# Design review: an antibody Fv against PurS

The target is phosphoribosylformylglycinamidine synthase subunit PurS.

Target sequence: MTAFTATVTVRLKRGVLDPEAETTQRSLERLGFDLNDLRSADVFELDLDADSAEDAAERAEEMAERLLANPTIHDYDIEVTDAE

Starting Fv, numbered sequentially along each chain: VH: QVQLQESGPGLVKPSETLSLTCSVSGASGGKSASIWIRQPAGKGLEWIGRFSNKRVKLYNPSLRSRVTMSVDTSKNQFSLKLTSVTAADTAVYYCARDEFDEETKERYEYWGQGTLVTVSS VL: DIQMTQSPATLSASVGDRVSITCRASQSVSDYLAWYQQKPGKAPKLLIYKASNLYSGVPSRFSGSGSGSEFTLTISSLQPDDFAIYYCQQLGSIPFTFGQGTKVEIK

The two are predicted to dock like this:
Amino acid sequence: MTAFTATVTVRLKRGVLDPEAETTQRSLERLGFDLNDLRSADVFELDLDADSAEDAAERAEEMAERLLANPTIHDYDIEVTDAE
Amino acid sequence: QVQLQESGPGLVKPSETLSLTCSVSGASGGKSASIWIRQPAGKGLEWIGRFSNKRVKLYNPSLRSRVTMSVDTSKNQFSLKLTSVTAADTAVYYCARDEFDEETKERYEYWGQGTLVTVSS
Amino acid sequence: DIQMTQSPATLSASVGDRVSITCRASQSVSDYLAWYQQKPGKAPKLLIYKASNLYSGVPSRFSGSGSGSEFTLTISSLQPDDFAIYYCQQLGSIPFTFGQGTKVEIK
């Protein structure tokens, strides 16, 4: 067993409406910031023990697919590192 | 049958970015991973990184700050960029691909022929 | 980084000989170890994965054994096609490090 960190980044798919992001952008524009678009993401840092980096990656992918993301409306990506 | 071929410039100037593309033909639709490895002349092999299932990235930590891997499924290609190169980055660069056949439960591994990249003024 | 140390660095043997190459990891890698063969000017070829599984299409004279931190590649009856450089690679911890290689020469 080795300790790994899996960093899961979850974003809405392109074309999915994001009213919260639109509201945030409008608020920034009212404060005087000039921007063309605003998007946000959730980042989950998972600390887990696994037999290998490949095992850790498989478990993190399953967690993202089953809970951390909704595959219908989200895209996600994962980076796995050995924990320090 | 799966075939891989590396392409990119053979000569790169110091401090610039090394860019390589691996073209994949004959690939299966199952689980797969894209892999980059390099080998300096007359020396051993160094693993650069692995990009699995279009979603999971593993990087060699010693290179992480300089490396970007990407996949373009519409072109059946995957790519490597290595920034701020020095003479120490001169090597033969290989792309490789792992596939898992869910029916037979067998793994297959394919390698490109390798391409020499020289970092020189 | 896990250091993989192969021995011997060079091995001279005759056709028909039984030869063994060892690979030692500086830390345990369980059974996450692969063996590769590389001939001059060619990409490495996978021989053994997960310490002891023979890769599809590899002759049965090749075998792997070991777990944890010590592993052995054995060629039961050396053939002329087998002179090459052999590498081990651990796949338990990032980065997935290779051994320095063992050159097998035919006497």

All structures and outcomes here are computed, with each verdict resting on a predicted interface score rather than an experiment.

## 1. VL position 94

The replacement is I to L at VL position 94, in CDR-L3, where isoleucine rests against target A53, V80 and T81. Predicted affinity is essentially unchanged, and the starting design remains the template. Leucine keeps the backbone hydrogen bond to target D82 but loses V80, while VL G92 gains a backbone bond to target A53.

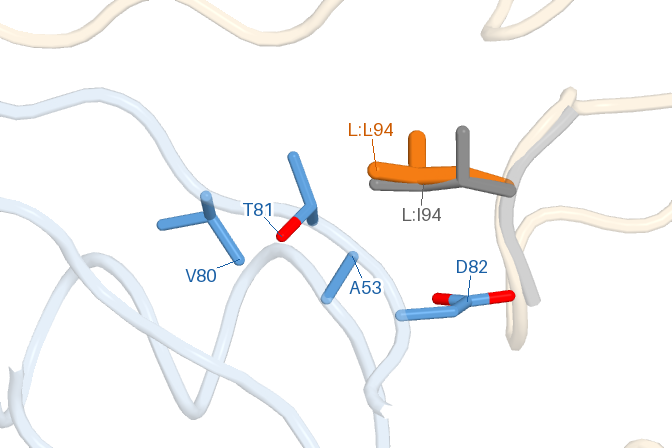
I to L at VL position 94, with the old side chain gray, the new one orange and target A53, V80, T81 and D82 blue. Dashes in these pictures mark polar contacts in a single prediction; the text goes by what most predictions agree on, which may be fewer bonds.

## 2. VL position 93

S to Y at VL position 93 replaces a serine that only grazes target T2 and D82. The variant scores level with the template and is not kept. Tyrosine hydrogen-bonds to target T2 and lies against T2 and F4, apparently to little benefit.

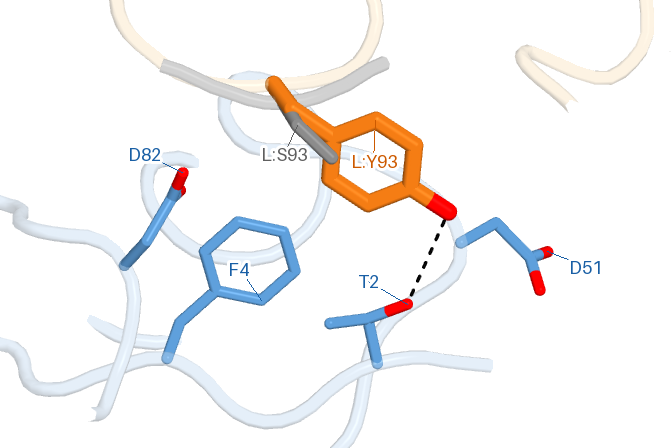
S to Y at VL position 93, with target T2, F4, D51 and D82.

## 3. VL position 32

Y to H at VL position 32, in CDR-L1, exchanges a ring that contacts target D51 and S52 and hydrogen-bonds to D55. Predicted binding holds steady, and the template stays. Histidine retains only the S52 contact, suggesting that the bond to D55 is dispensable.

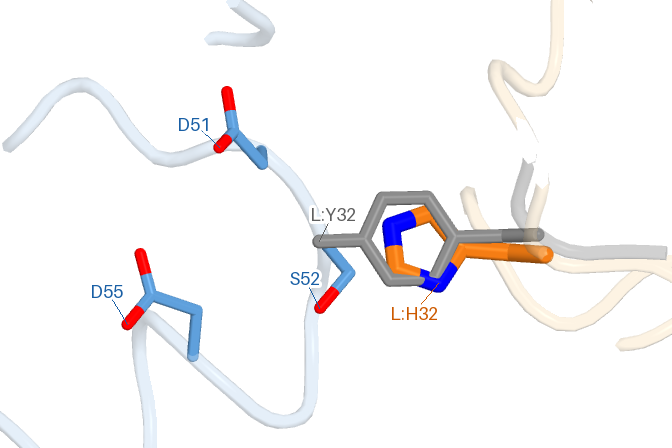
Y to H at VL position 32, with target D51, S52 and D55.

## 4. VH positions 53 and 55

This CDR-H2 variant combines N to Y at VH position 53 with R to I at VH position 55. The asparagine hydrogen-bonds to target E61, while the arginine engages target Y76 and pairs its backbone with I78. The variant is far inferior by the score and is dropped. No reliable binding geometry emerges, so contacts cannot explain the loss, and neither replacement can be singled out.

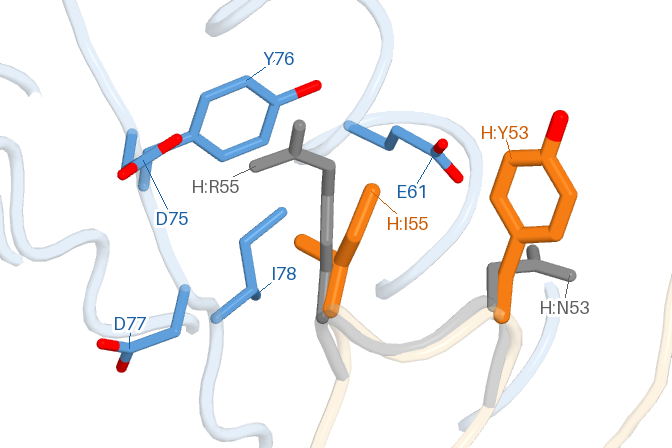
N to Y at VH position 53 and R to I at 55, with target E61 and D75 to I78.

## 5. VL position 92

G to K at VL position 92 adds a side chain where glycine only brushes target F4, D51, S52 and A53. Predicted affinity increases greatly, and this becomes the template. Lysine hydrogen-bonds to the backbone of target D51 and pairs its own backbone with A53, while VH V56 gains contact with target A57 and E61. The A53 bond also appears in the earlier neutral variants, so the likelier cause is the positive side chain reaching an acidic loop.

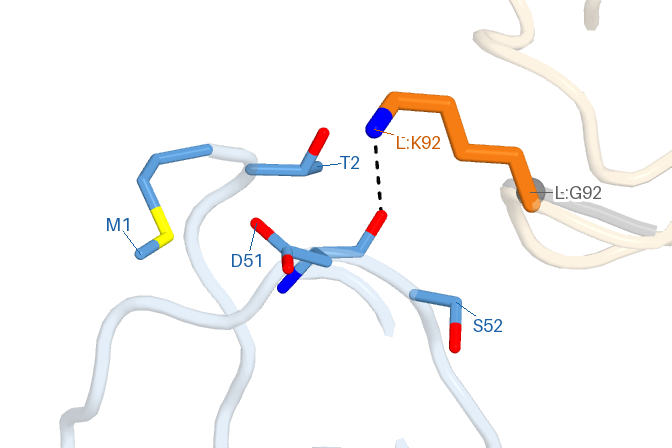
G to K at VL position 92, with target M1, T2, D51 and S52.

## 6. VL position 96

F to Y at VL position 96 adds a hydroxyl to a ring lying against target A53. The modelled interface deteriorates, so phenylalanine stays. Tyrosine still meets A53, but VH V56 loses target A57 and VL I94 loses target T81. Accommodating the hydroxyl may shift the Fv.

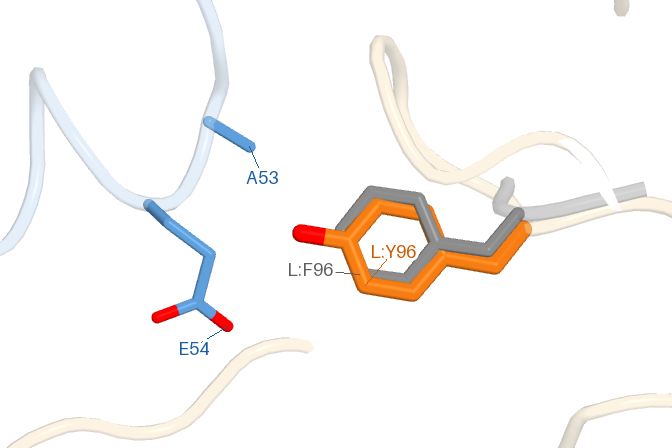
F to Y at VL position 96, with target A53 and E54.

## 7. VH position 54

K to Y at VH position 54 changes a CDR-H2 residue with no consistent target contact. The score is about the same, and the template is retained. Tyrosine finds no lasting partner either, which probably explains the indifference.

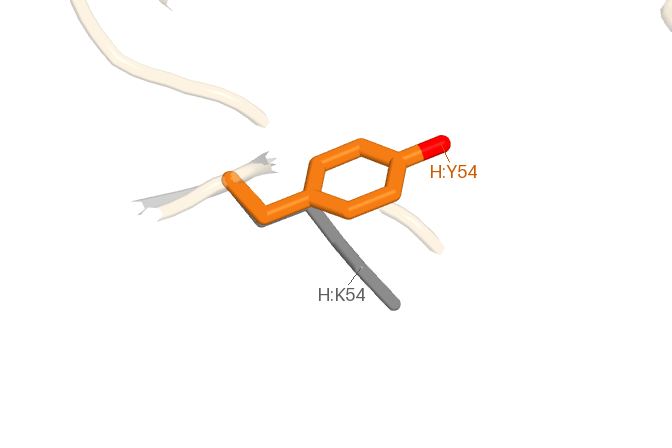
K to Y at VH position 54, with no target residue near enough to draw.

## 8. VH position 59 and VL position 94

Y to I at VH position 59 accompanies I to L at VL position 94. The tyrosine lies against target E79, and VL I94 against target A53, V80 and T81. The variant is predicted to bind more weakly and is set aside. VH I59 scarcely reaches E79, and VL L94 loses V80 and T81. Leucine alone is neutral on the starting design, which casts suspicion on position 59 without isolating it.

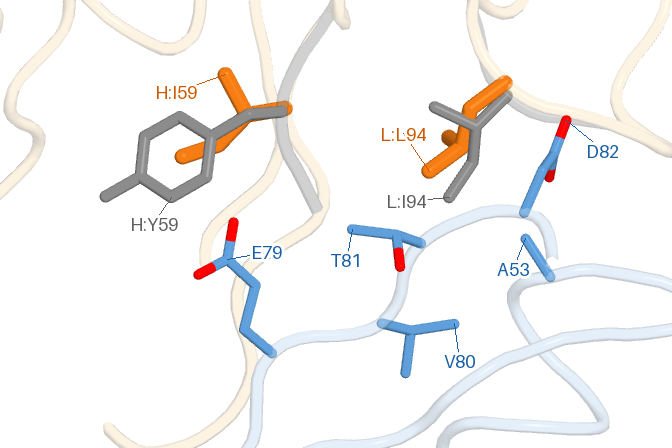
Y to I at VH position 59 and I to L at VL position 94, with target A53 and E79 to D82.

## 9. VH position 55

R to G at VH position 55 removes a side chain that leans on target Y76 and hydrogen-bonds to its backbone. Predicted affinity decreases, and arginine stays. Glycine preserves the backbone bond to target I78, and VH K57 gains a salt bridge to target D77. Lost Y76 contact and greater loop flexibility plausibly outweigh that gain.

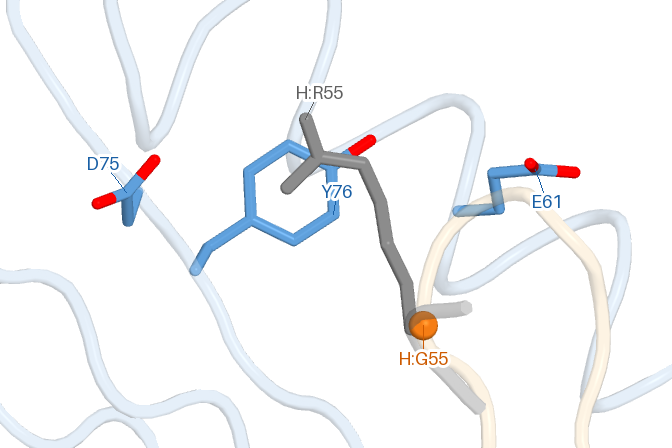
R to G at VH position 55, with target E61, D75 and Y76.

## 10. VH position 59 and VL position 93

Y to W at VH position 59 is paired with S to A at VL position 93. The tyrosine contacts target E79, and the serine skims target T2 and D82. The modelled interface deteriorates sharply, and neither replacement is kept. Tryptophan still meets E79, alanine skims only D82, and VH V56 loses target A57. These modest changes do not explain so large a loss.

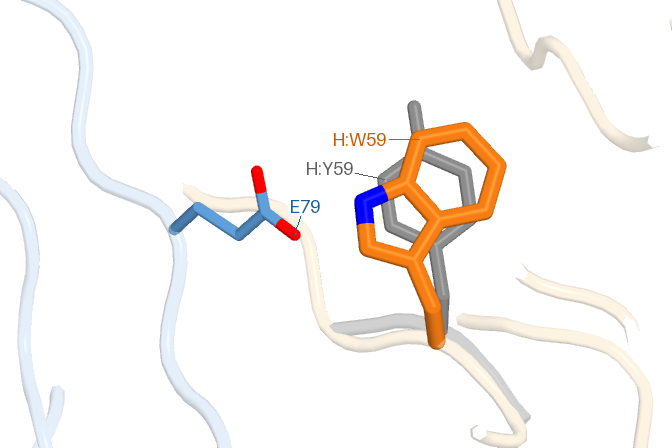
Y to W at VH position 59, with target E79.

## 11. VH position 55

R to K at VH position 55 alters the side chain that lies against and hydrogen-bonds to target Y76. The variant is comparable by the score, leaving the template in place. Lysine loses that hydrogen bond but keeps the packing and the backbone bond to target I78. A long, positive side chain seems sufficient.

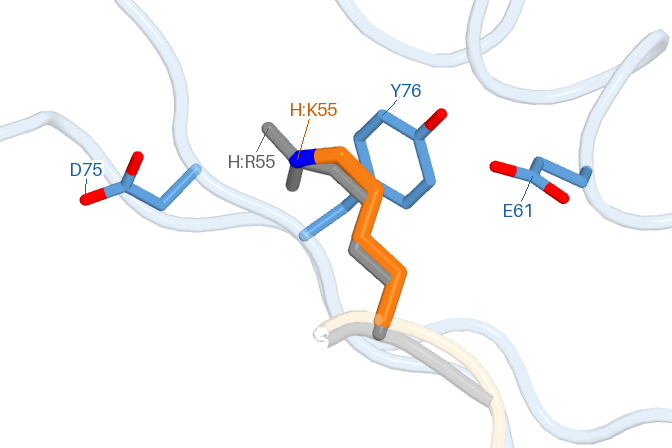
R to K at VH position 55, with target E61, D75 and Y76.

## 12. VL position 32

Y to E at VL position 32 replaces the ring now resting on target D51 and S52. Predicted binding is weaker, and the variant is discarded. Glutamate touches only S52, and VH V56 loses target A57. Both the missing ring and a negative charge near target aspartates could contribute.

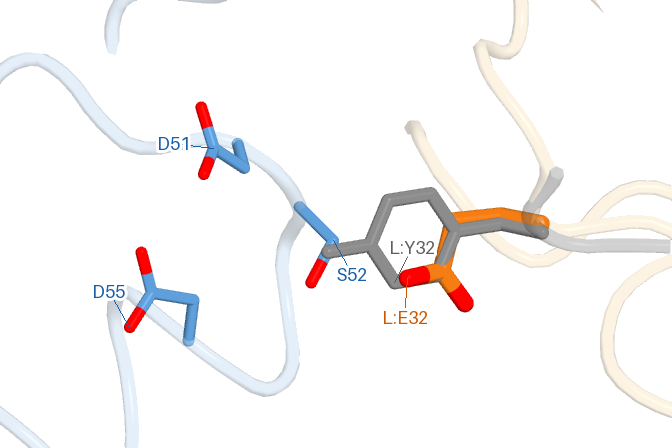
Y to E at VL position 32, with target D51, S52 and D55.

## 13. VL position 32

Y to R at VL position 32 puts a positive charge where tyrosine meets target D51 and S52. The variant is inferior by the score and is not adopted. Arginine hydrogen-bonds to target S52 and forms a salt bridge with D55, but loses the D51 packing. Since both charges fare poorly and histidine is tolerated, ring shape may matter more than charge.

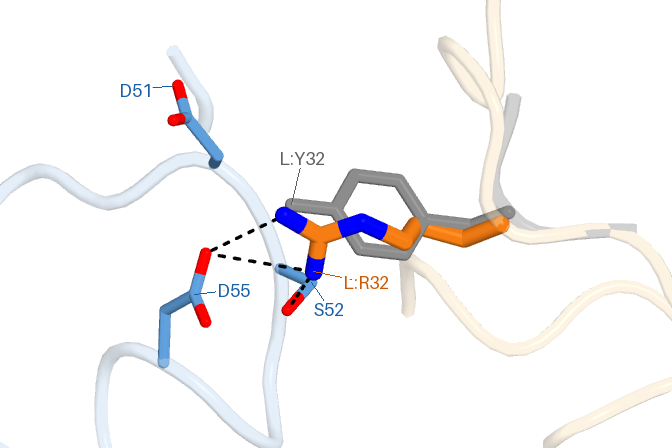
Y to R at VL position 32, with target D51, S52 and D55.

## 14. VH position 57 and VL position 32

K to R at VH position 57 comes with Y to H at VL position 32. The lysine pairs its backbone with target I78 and V80, and the tyrosine contacts target D51 and S52. The variant is predicted to bind more tightly and becomes the template. Arginine keeps the pairing and adds a salt bridge to target D77, while histidine keeps both contacts and hydrogen-bonds to D51. Histidine alone is neutral on the starting design but lacks that bond there, so either replacement may contribute.

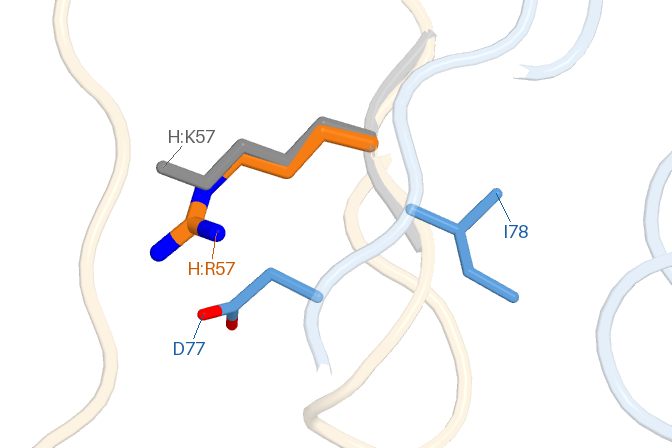
K to R at VH position 57, with target D77 and I78.

## 15. VH position 56

V to S at VH position 56 puts a small polar residue where valine touches target A57, E61 and I78. The modelled interface improves, and serine joins the template. It contacts E61 and I78, and both it and VH S52 hydrogen-bond to E61, which VH N53 releases. VH K31 gains a salt bridge to target E58, and VH R50 meets target E54. A hydroxyl probably suits the E61 carboxylate better than a methyl group does.

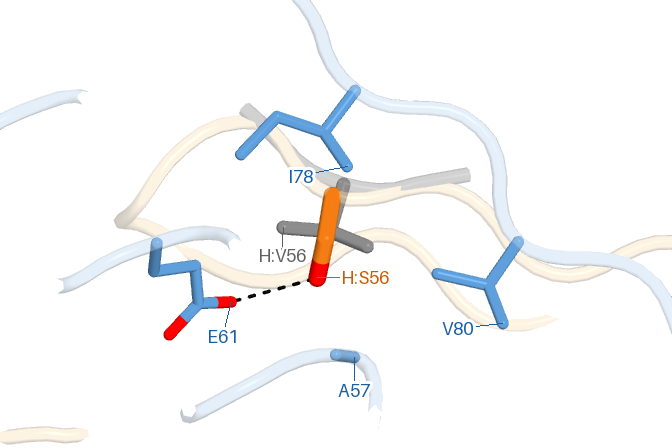
V to S at VH position 56, with target A57, E61, I78 and V80.

## 16. VH position 58 and VL position 93

L to I at VH position 58 is combined with S to L at VL position 93. VH L58 rests on target V80, and the serine lightly touches target T2 and D82. Predicted affinity hardly moves, so neither is carried forward. VH I58 meets target A53 instead, VL I94 regains V80, and VL L93 covers target T2 and F4. Covering that patch again seems to add little.

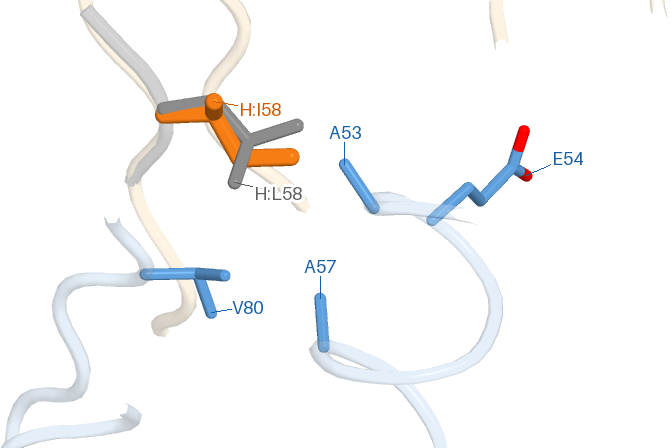
L to I at VH position 58, with target A53, E54, A57 and V80.

## 17. VH position 56

S to M at VH position 56 replaces the serine that hydrogen-bonds to target E61 and touches I78. Predicted affinity decreases steeply, and serine stays. Methionine contacts target A57, E61 and I78, but the bonds from VH positions 52 and 56 to E61 vanish, as does VH R50 packing against target E54. Its nonpolar bulk likely disrupts this polar network.

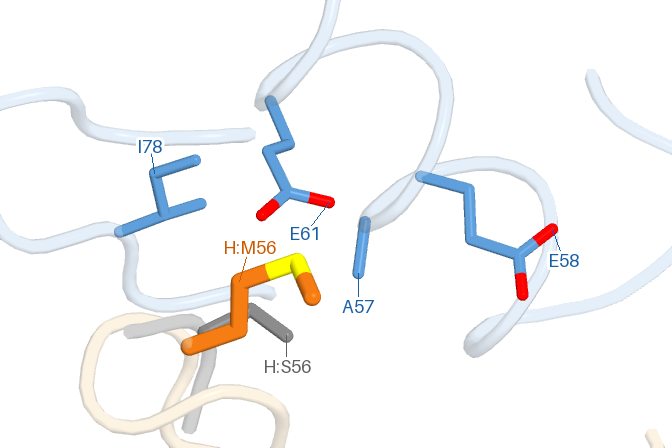
S to M at VH position 56, with target A57, E58, E61 and I78.

## The final design and what PurS wants

Variant 15 is the best overall and is predicted to bind far more tightly than the start. It carries VH S56 and R57 with VL H32 and K92.

Final sequence: VH: QVQLQESGPGLVKPSETLSLTCSVSGASGGKSASIWIRQPAGKGLEWIGRFSNKRSRLYNPSLRSRVTMSVDTSKNQFSLKLTSVTAADTAVYYCARDEFDEETKERYEYWGQGTLVTVSS VL: DIQMTQSPATLSASVGDRVSITCRASQSVSDHLAWYQQKPGKAPKLLIYKASNLYSGVPSRFSGSGSGSEFTLTISSLQPDDFAIYYCQQLKSIPFTFGQGTKVEIK

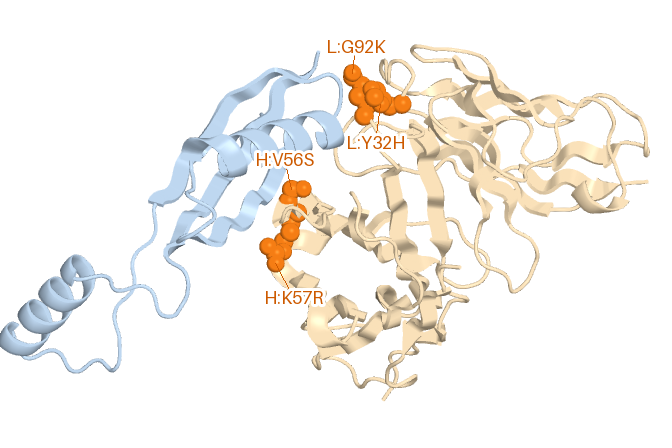
The final complex, with the target pale blue, the binder pale orange and side chains that differ from the start as orange spheres.

The predictions favor a CDR-H2 that pairs its backbone with the target strand at I78 and V80. Along it, they favor a long, positive side chain at VH 55 against target Y76, and a small hydrogen-bond donor at VH 56 facing target E61. VH R57 reaches target D77, though its predicted benefit is seen only together with VL H32. Tyrosine is the safest choice at VH 59, against target E79, although its alternatives appear only in double replacements.

At the target's D51 to A53 segment, the predictions favor lysine at VL 92, the largest single gain, along with histidine or tyrosine at VL 32 and phenylalanine at VL 96. Extra packing from VL 93 brings no evident reward.

They disfavor methionine at VH 56, glycine at VH 55, tyrosine at VH 53 combined with isoleucine at 55, a ring hydroxyl at VL 96, and glutamate or arginine at VL 32. Even on this acidic surface, a new salt bridge does not appear to make up for lost packing.